How does a small helical protein grip a surface made largely of loops, where acids and bases sit among glycines and small hydrophobic patches? Each polar group it buries gives up water and needs something in return. That is the problem posed by our target, a SUKH-3 domain containing protein from Polyangium. All structures and binding outcomes here are computed predictions, with no experiment behind them.

Here is the target: MYESLEWSAQTEARLRGAGWFRGRRDSQRVARWRQTLETPDGFRMSMAAEKVLAEFGGLRVDCKGPGLACARGGFNLDPELASGEEDRFGDFRDQVGRDLFPLGEAYKGEVFLAIDDIGRVYLLGDRIQLAGARIYSALDSILVGRLPRDIAGA

And here is the starting minibinder, 73 residues long: SLEYDPYDNSPEGIEKAKAYHAHMRKKYSVYAPHINTAIDMTEAEMREFLAPEGLEEDTLQELIDEIKESRNQ

Modelled complex:
């Protein structure tokens, strides 16, 4: 119970302002997203994706401007924003080497957010970038404008 | 304008979504790495600074406007 969440107090305050609280678990949103997004040939919700979406799904934070190393960004945690992009996520999966599940969008819809089966969080644009090894550090890095790590892409 | 409905899964709706996201990814690729440098530039300086990106005029103007709006945060 005493573990750090790997995010700043400022990031926590923004998430709380959006509706996050420790222990948040929105099972109804997760159930609806399973129904609408899981298909045999499309997205498959891993346990890592389920846990993150139960805790953070439906939250929205607006943020922009200069950051520590690059732009700060906001996010909208609604995986249905990736509806119709299953083939592009298949291409991302082939490049990453792991199944990906959409989490939503970041930077006012400029990139997709996704999570792999071991909980790593990615920014999916023209390049594939790692935002963080866990959701807490990924959201912090986006909100403060830390440079994401390039994984693949041109 | 580039708009899309994430709940329109028709072929036309999917094509609109793909066009929208391609446009937005191009804006991200320029905005995110350059905002720290460009934030205090004049519009003329921004145009010179961003010229190597080869953006279409409409996209460049959208980006310049977004940078200027970022000052109001």
């Amino acid at each position: 119970m005493y573990e750090s969440l790997e995010w700043s107090a400022q990031t926590e305050a923004r998430l709380r302002g959006a509706g996050w609280f420790r222990g948040r678990r929105d099972s109804q949103r997760v159930a609806r997203w399973r129904q609408t997004l899981e298909t045999p040939d499309g997205f498959r919700m891993s346990m890592a994706a389920e846990k993150v979406l139960a805790e953070f799904g439906g939250l929205r934070v607006d943020c922009k401007g200069p950051g520590l190393a690059c732009a700060r960004g906001g996010f909208n945690l609604d995986p249905e924003l990736a509806s119709g992009e299953e083939d592009r996520f298949g291409d991302f999966r082939d490049q990453v080497g792991r199944d990906l599940f959409p989490l939503g969008e970041a930077y006012k819809g400029e990139v997709f957010l996704a999570i792999d089966d071991i909980g790593r969080v990615y920014l999916l644009g023209d390049r594939i970038q790692l935002a963080g090894a866990r959701i807490y550090s990924a959201l912090d890095s986006i909100l403060v404008g830390r440079l994401p790590r390039d994984i693949a892409g041109a | 304008s580039l708009e899309y409905d994430p709940y329109d899964n028709s072929p036309e709706g999917i094509e609109k979504a793909k066009a929208y996201h391609a446009h937005m990814r191009k804006k991200y690729s320029v905005y995110a790495p350059h905002i720290n440098t460009a934030i205090d530039m004049t519009e003329a300086e921004m145009r010179e600074f961003l010229a190597p990106e080869g953006l279409e005029e409409d996209t460049l103007q959208e980006l310049i406007d977004e940078i200027k709006e970022s000052r109001n945060q």

The binder's first helix supplies most of the interface, running from target G84, past G109 and E110, to the loop around P66. The binder's N-terminal loop lies by target L81, and its third helix by target K64. We compare each design with the parent, meaning the best design so far.

We begin with N36A in the first helix and E69K in the third. This variant's engagement with the target is predicted to fade sharply. In the parent, N36 rests against target P66 and hydrogen-bonds to the backbone of G67, while E69 forms a salt bridge with target K64. Alanine cannot make that hydrogen bond, and lysine reverses the charge. Either could matter, but the design finds no reliable placement for us to inspect.

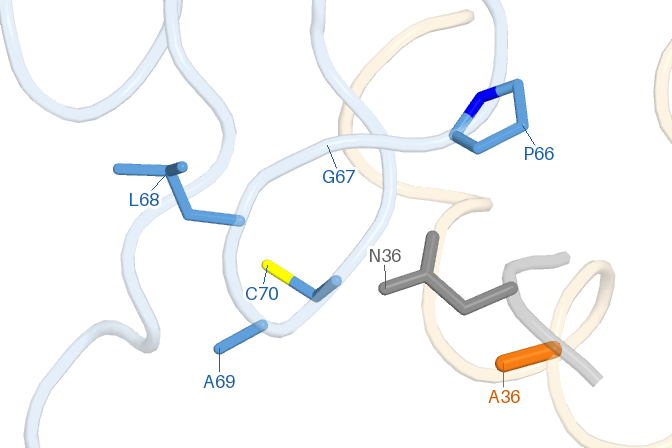
N36A overlaid on the parent's pose near target P66 and G67, with the old side chain gray, the new one orange and target residues blue. In every panel, a dashed line is a polar contact in that particular model; only those that persist from model to model count as bonds in the text.

Bearing Y7D and N36Q, the binder is expected to bind far less strongly. Y7, in the N-terminal loop, lies against target E80, so aspartate would put acid beside acid. Glutamine keeps the amide of N36 but may overshoot the target's G67 backbone. The pose is uncertain, and we cannot divide the blame.

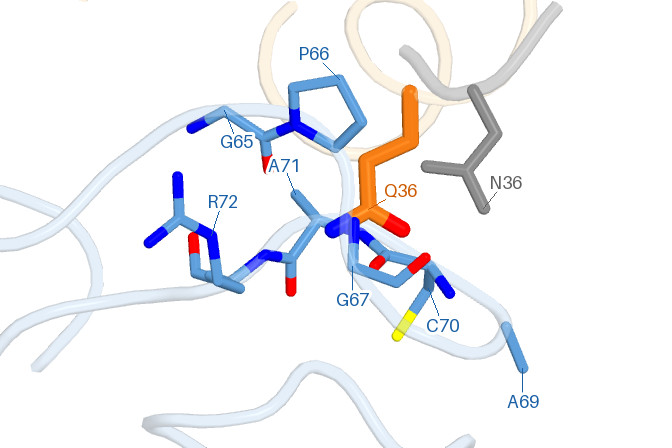
N36Q overlaid on the parent's pose, beside target P66, G67 and C70.

Next comes M24H, by the model's reckoning a much weaker binder than the parent. M24, in the first helix, covers target G109 and E110. A rigid, polar ring may fit there less well than flexible methionine, though no dependable complex emerges to confirm it.

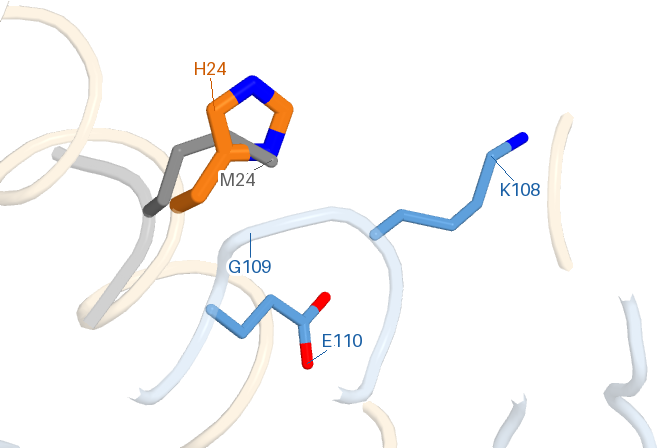
M24H beside target K108, G109 and E110.

At the same position, M24P may render the binder far less potent at binding, according to the prediction. Proline lacks methionine's reach toward target G109 and also removes a backbone hydrogen-bond donor from the helix. Both are plausible reasons why the binder cannot be placed with confidence.

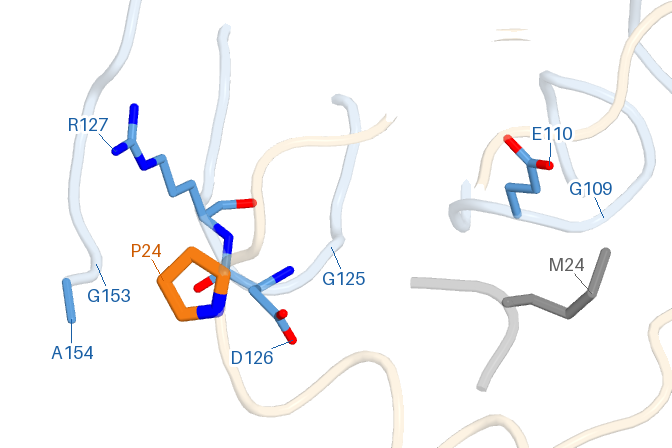
M24P overlaid on the parent's pose, near target G109, E110 and D126.

Now take K27E with Y28W, neighbors in the first helix. In terms of predicted binding, this is a step backward. K27 only grazes target E110, and glutamate makes no lasting contact. Y28 nestles against target Y107, E110 and V111 and hydrogen-bonds to Q129. Tryptophan bonds to E110 instead and spreads toward A71 and G73. The pose shifts, and binder I14, K18 and H21 lose contacts, perhaps to accommodate the larger ring, although the two changes are not separated here.

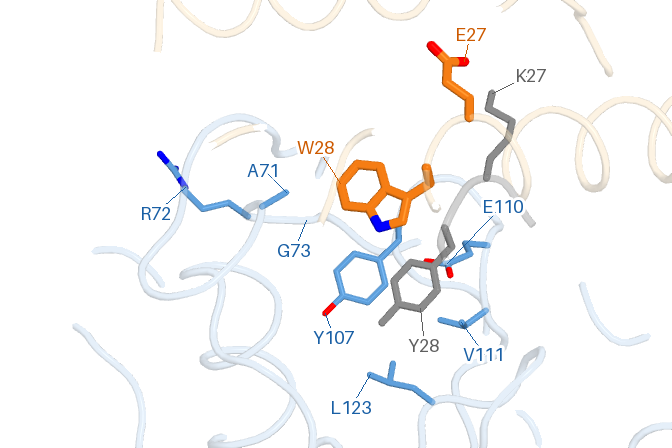
Y28W and K27E with target A71, G73, Y107 and E110.

For mutant R25E, modelled binding is greatly diminished. R25, in the first helix, lies against target G125 and forms a salt bridge with D126, but it also sits near the positive R88. You might expect glutamate to relieve that repulsion, yet no convincing pose is found. The pairing with D126 seems to matter more.

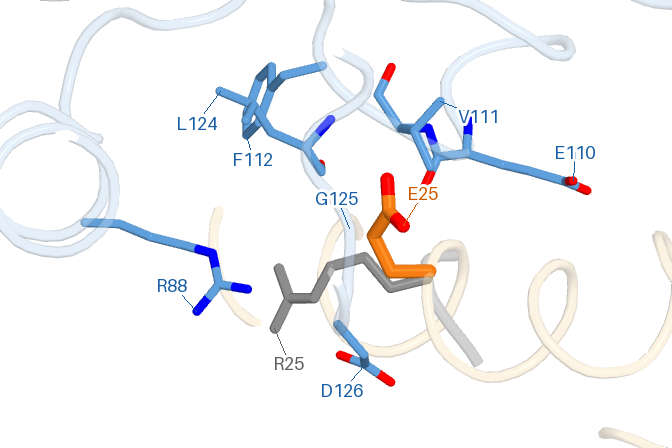
R25E overlaid on the parent's pose, among target R88, G125 and D126.

With P6R, in the N-terminal loop, computed engagement with the target likely intensifies. Proline touches target L81, and so does arginine, so the contacts do not explain the gain. A positive charge may suit the acidic neighborhood. We carry P6R forward in a new parent.

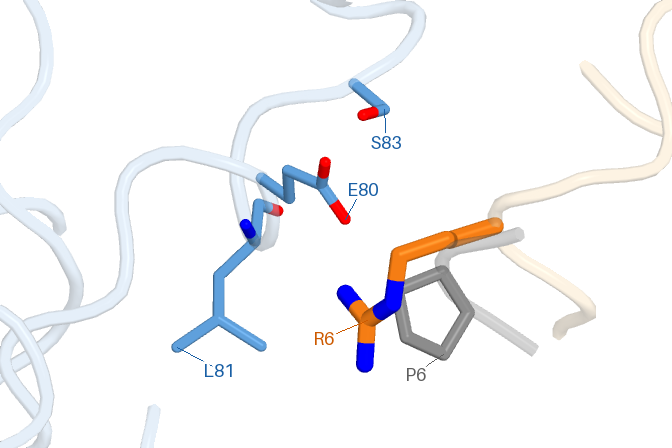
P6R beside target E80, L81 and S83.

Bearing K27E as its only new change, the binder is predicted to bind much less strongly. In this parent, K27 forms a salt bridge with target E110. Glutamate would turn that attraction into repulsion, a reasonable explanation for the lack of a trustworthy pose.

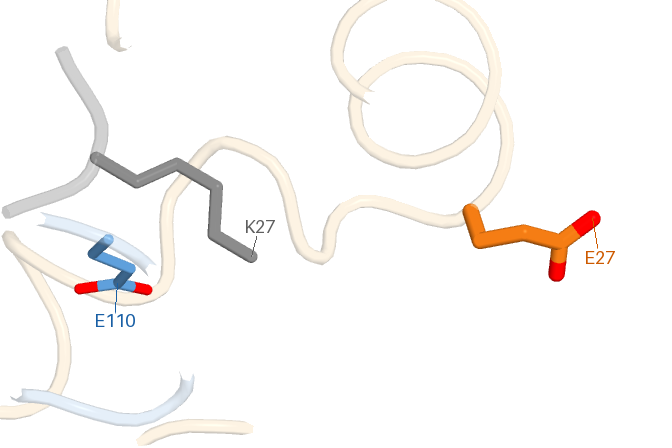
K27E overlaid on the parent's pose, next to target E110.

By the model's reckoning, A32R is a stronger binder than the parent. A32, in the first helix, holds target A71 through a backbone-to-backbone hydrogen bond. Arginine keeps that bond, lies along target C70, A71 and Y107, forms a salt bridge with E110 and hydrogen-bonds to Q129. Its long stem and charged tip both find partners, which apparently outweighs contacts lost by binder K18, H21 and M24. A32R joins P6R in the parent.

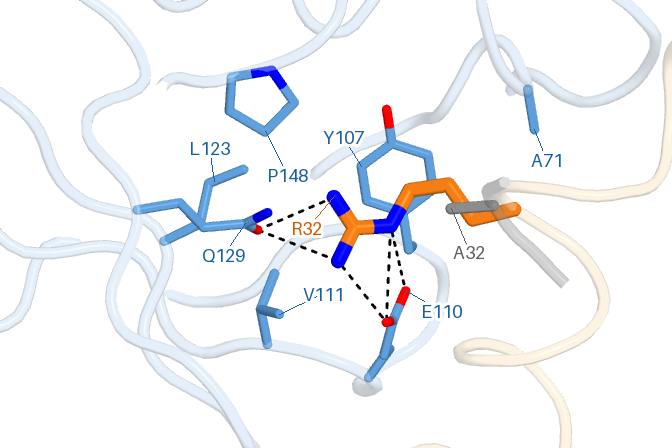
A32R among target A71, Y107, E110 and Q129.

The next design combines the reversion R6P with P33A, which may render the binder more potent in predicted binding. R6 by now has a salt bridge with target E105; proline gives that up but still touches L81. Binder Y4 regains a hydrogen bond to target E105, and binder R25 settles against target R88 and D126. Position 33 has no steady target contact before or after. Replacing its proline may help the first helix, but neither change is tested alone. This becomes the parent, carrying A32R and P33A.

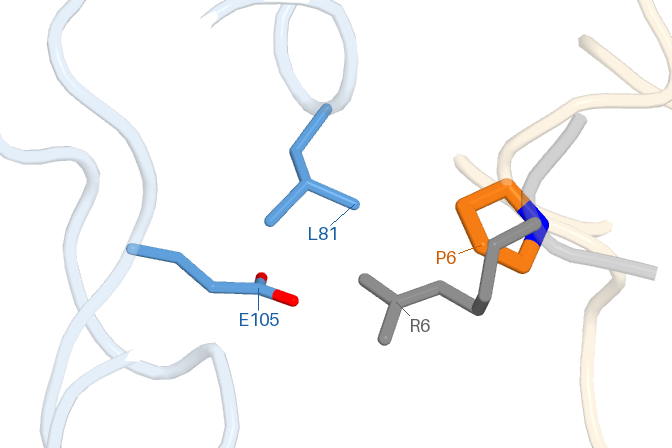
R6P with target L81 and E105.

In terms of computed binding, M24V is a step back from this parent. Methionine now leans on target K108, whereas valine meets G109. Binder Y4 loses its bond to target E105, and Y28 parts from target Y107. A short, beta-branched side chain may offer too little reach while also suiting the helix less well.

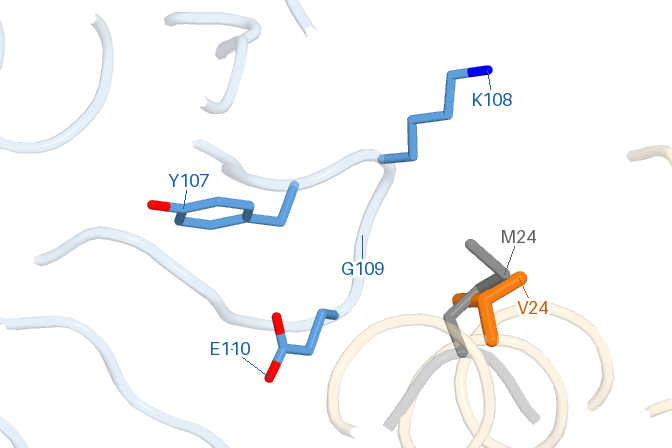
M24V beside target Y107, K108, G109 and E110.

For the double mutant R25H and S70H, predicted binding is severely diminished. Histidine at 25 hydrogen-bonds to target D126 and the E110 backbone, but the salt bridge is gone. In the third helix, S70 only brushes target K64 and G65, while histidine sits against G65 and P66. New contacts, then, need not mean a better design. Losing arginine's charge would fit what we saw with R25E, though S70H may contribute.

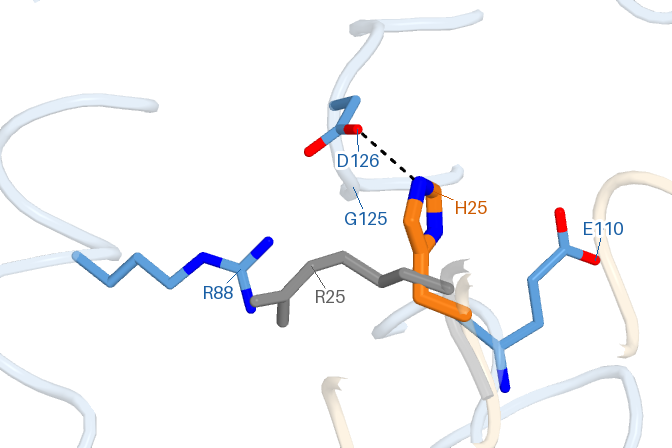
R25H among target R88, E110, G125 and D126.

The I35M variant's engagement with the target likely remains steady in the model. From the first helix, both side chains cover target G65, P66 and A71, although binder R32 loses its packing against A71. This patch appears to accept either hydrophobic shape. The parent keeps I35.

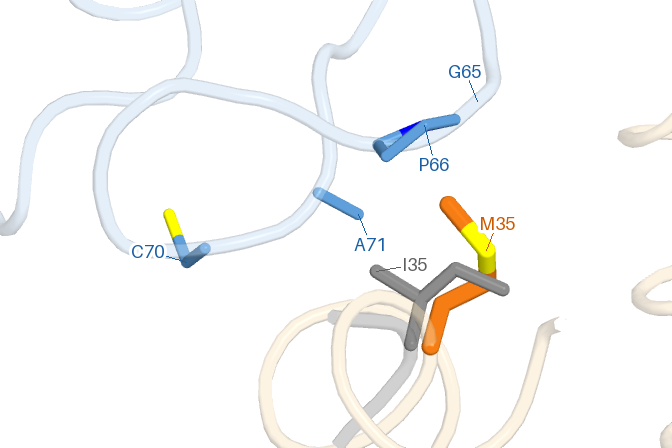
I35M against target G65, P66, C70 and A71.

Bearing K18R, earlier in the same helix, the binder is expected to bind with about the same strength. Lysine hydrogen-bonds to the backbone of target G84, and arginine does likewise. One long, positive donor seems to stand in for the other, and K18 stays.

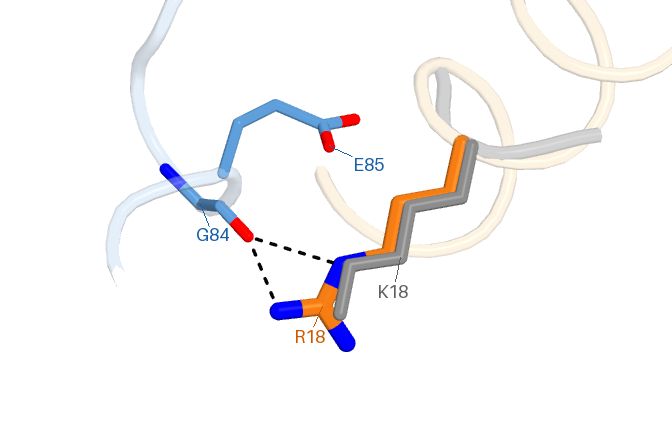
K18R beside target G84 and E85.

By the model's reckoning, M24Y is a far weaker binder than the parent. Where methionine rests on target K108, tyrosine merely skims K108, G109 and E110, and binder Y20 loses its hydrogen bond to the K108 backbone. Together with histidine, proline and valine, this suggests that the spot favors a flexible, unbranched side chain.

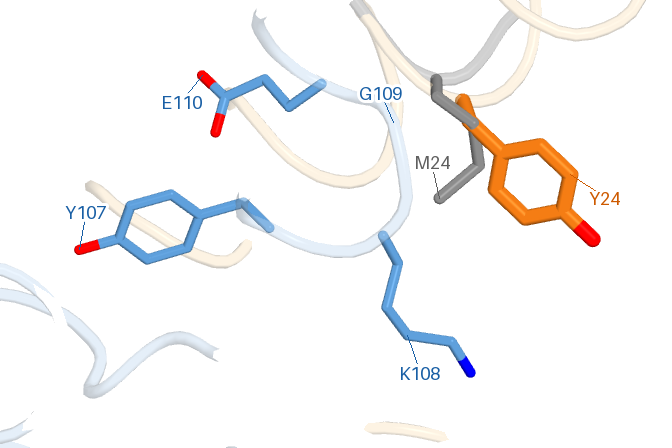
M24Y near target Y107, K108, G109 and E110.

Y20W with Q73F may leave the binder about equally potent in predicted binding. In the first helix, Y20 trades its bond to the target's K108 backbone for tryptophan's contact with G109. At the C-terminus, phenylalanine touches target K64 just as glutamine does. Binder K18 gains salt bridges to target E85 and D87, while binder Y4, H21 and M24 lose contacts. These may roughly cancel, and neither change is kept.

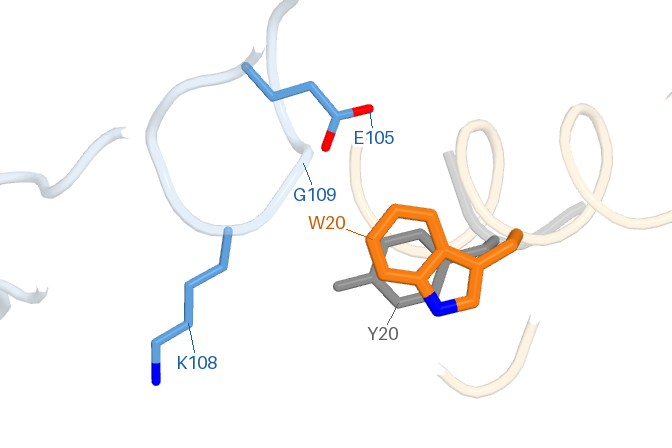
Y20W with target E105, K108 and G109.

In terms of modelled binding, E66I is a step backward. In the parent, this third-helix glutamate forms salt bridges with target K64 and K108. Isoleucine makes no persistent contact with the target. Binder K18 again picks up target E85 and D87, but apparently that does not compensate.

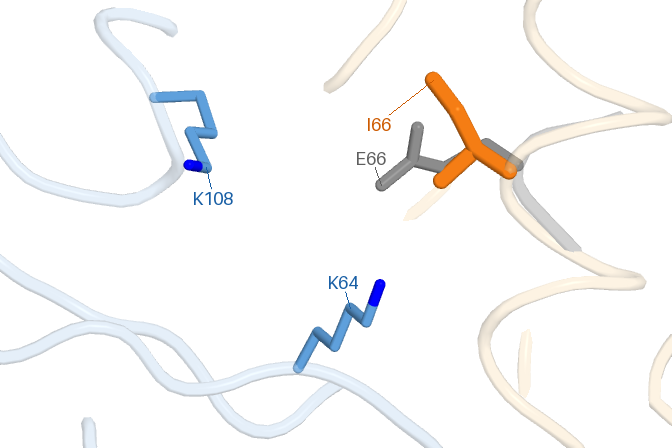
E66I with target K64 and K108.

For mutant I35E, computed binding is diminished. Glutamate meets the same target residues as isoleucine, G65, P66 and A71, so those contacts alone do not explain the drop, and contacts of binder Y7, M24 and R25 also shift. Since methionine is tolerated, a likely cost is stripping water from a charge on a largely nonpolar patch.

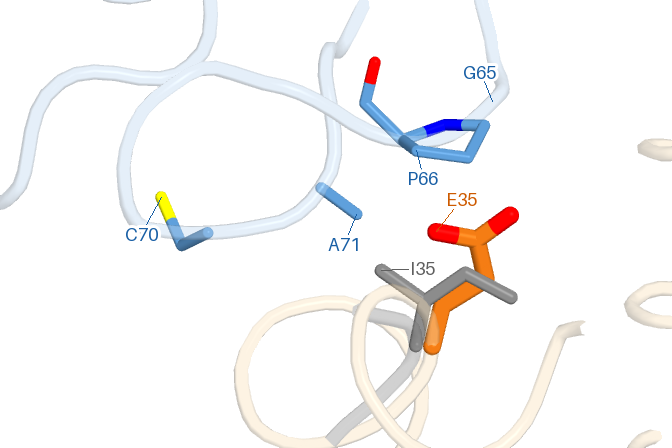
I35E against target G65, P66, C70 and A71.

The best design overall is therefore the one carrying A32R and P33A, with proline restored at position 6. It is predicted to bind far better than the start, and its interface is modelled with confidence.

Here is its sequence: SLEYDPYDNSPEGIEKAKAYHAHMRKKYSVYRAHINTAIDMTEAEMREFLAPEGLEEDTLQELIDEIKESRNQ

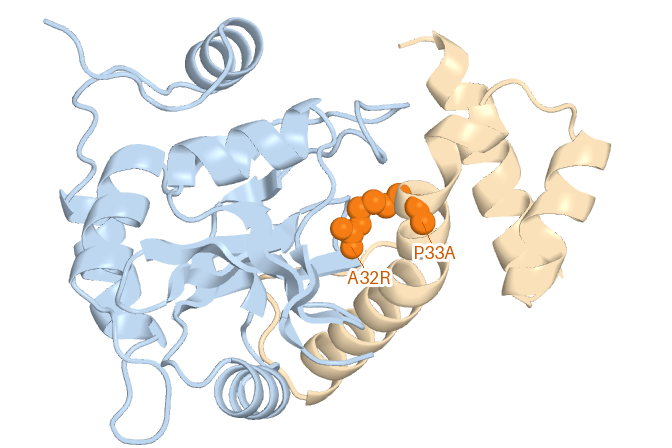
The whole final complex, with the target pale blue, the binder pale orange, and the A32R and P33A side chains as orange spheres.

So what does this target want? The predictions favor a first helix that presents long, positive side chains to the target's acids: R25 for target D126, and R32 for target E110, with its stem along C70, A71 and Y107. They favor flexible methionine at binder position 24 and a hydrophobic residue, isoleucine or methionine, at 35. In the third helix, they favor an acid at 66, facing target K64 and K108. Binder Y28, N36 and the helix-friendly A33 also belong to the preferred design, though the evidence for each comes only from paired changes.

There appears to be some freedom at binder positions 18, 20 and 73. What the predictions advise against is an acid at 25, 27 or 35, a ring or a short branched side chain at 24, and a hydrophobic replacement for the charge at 66.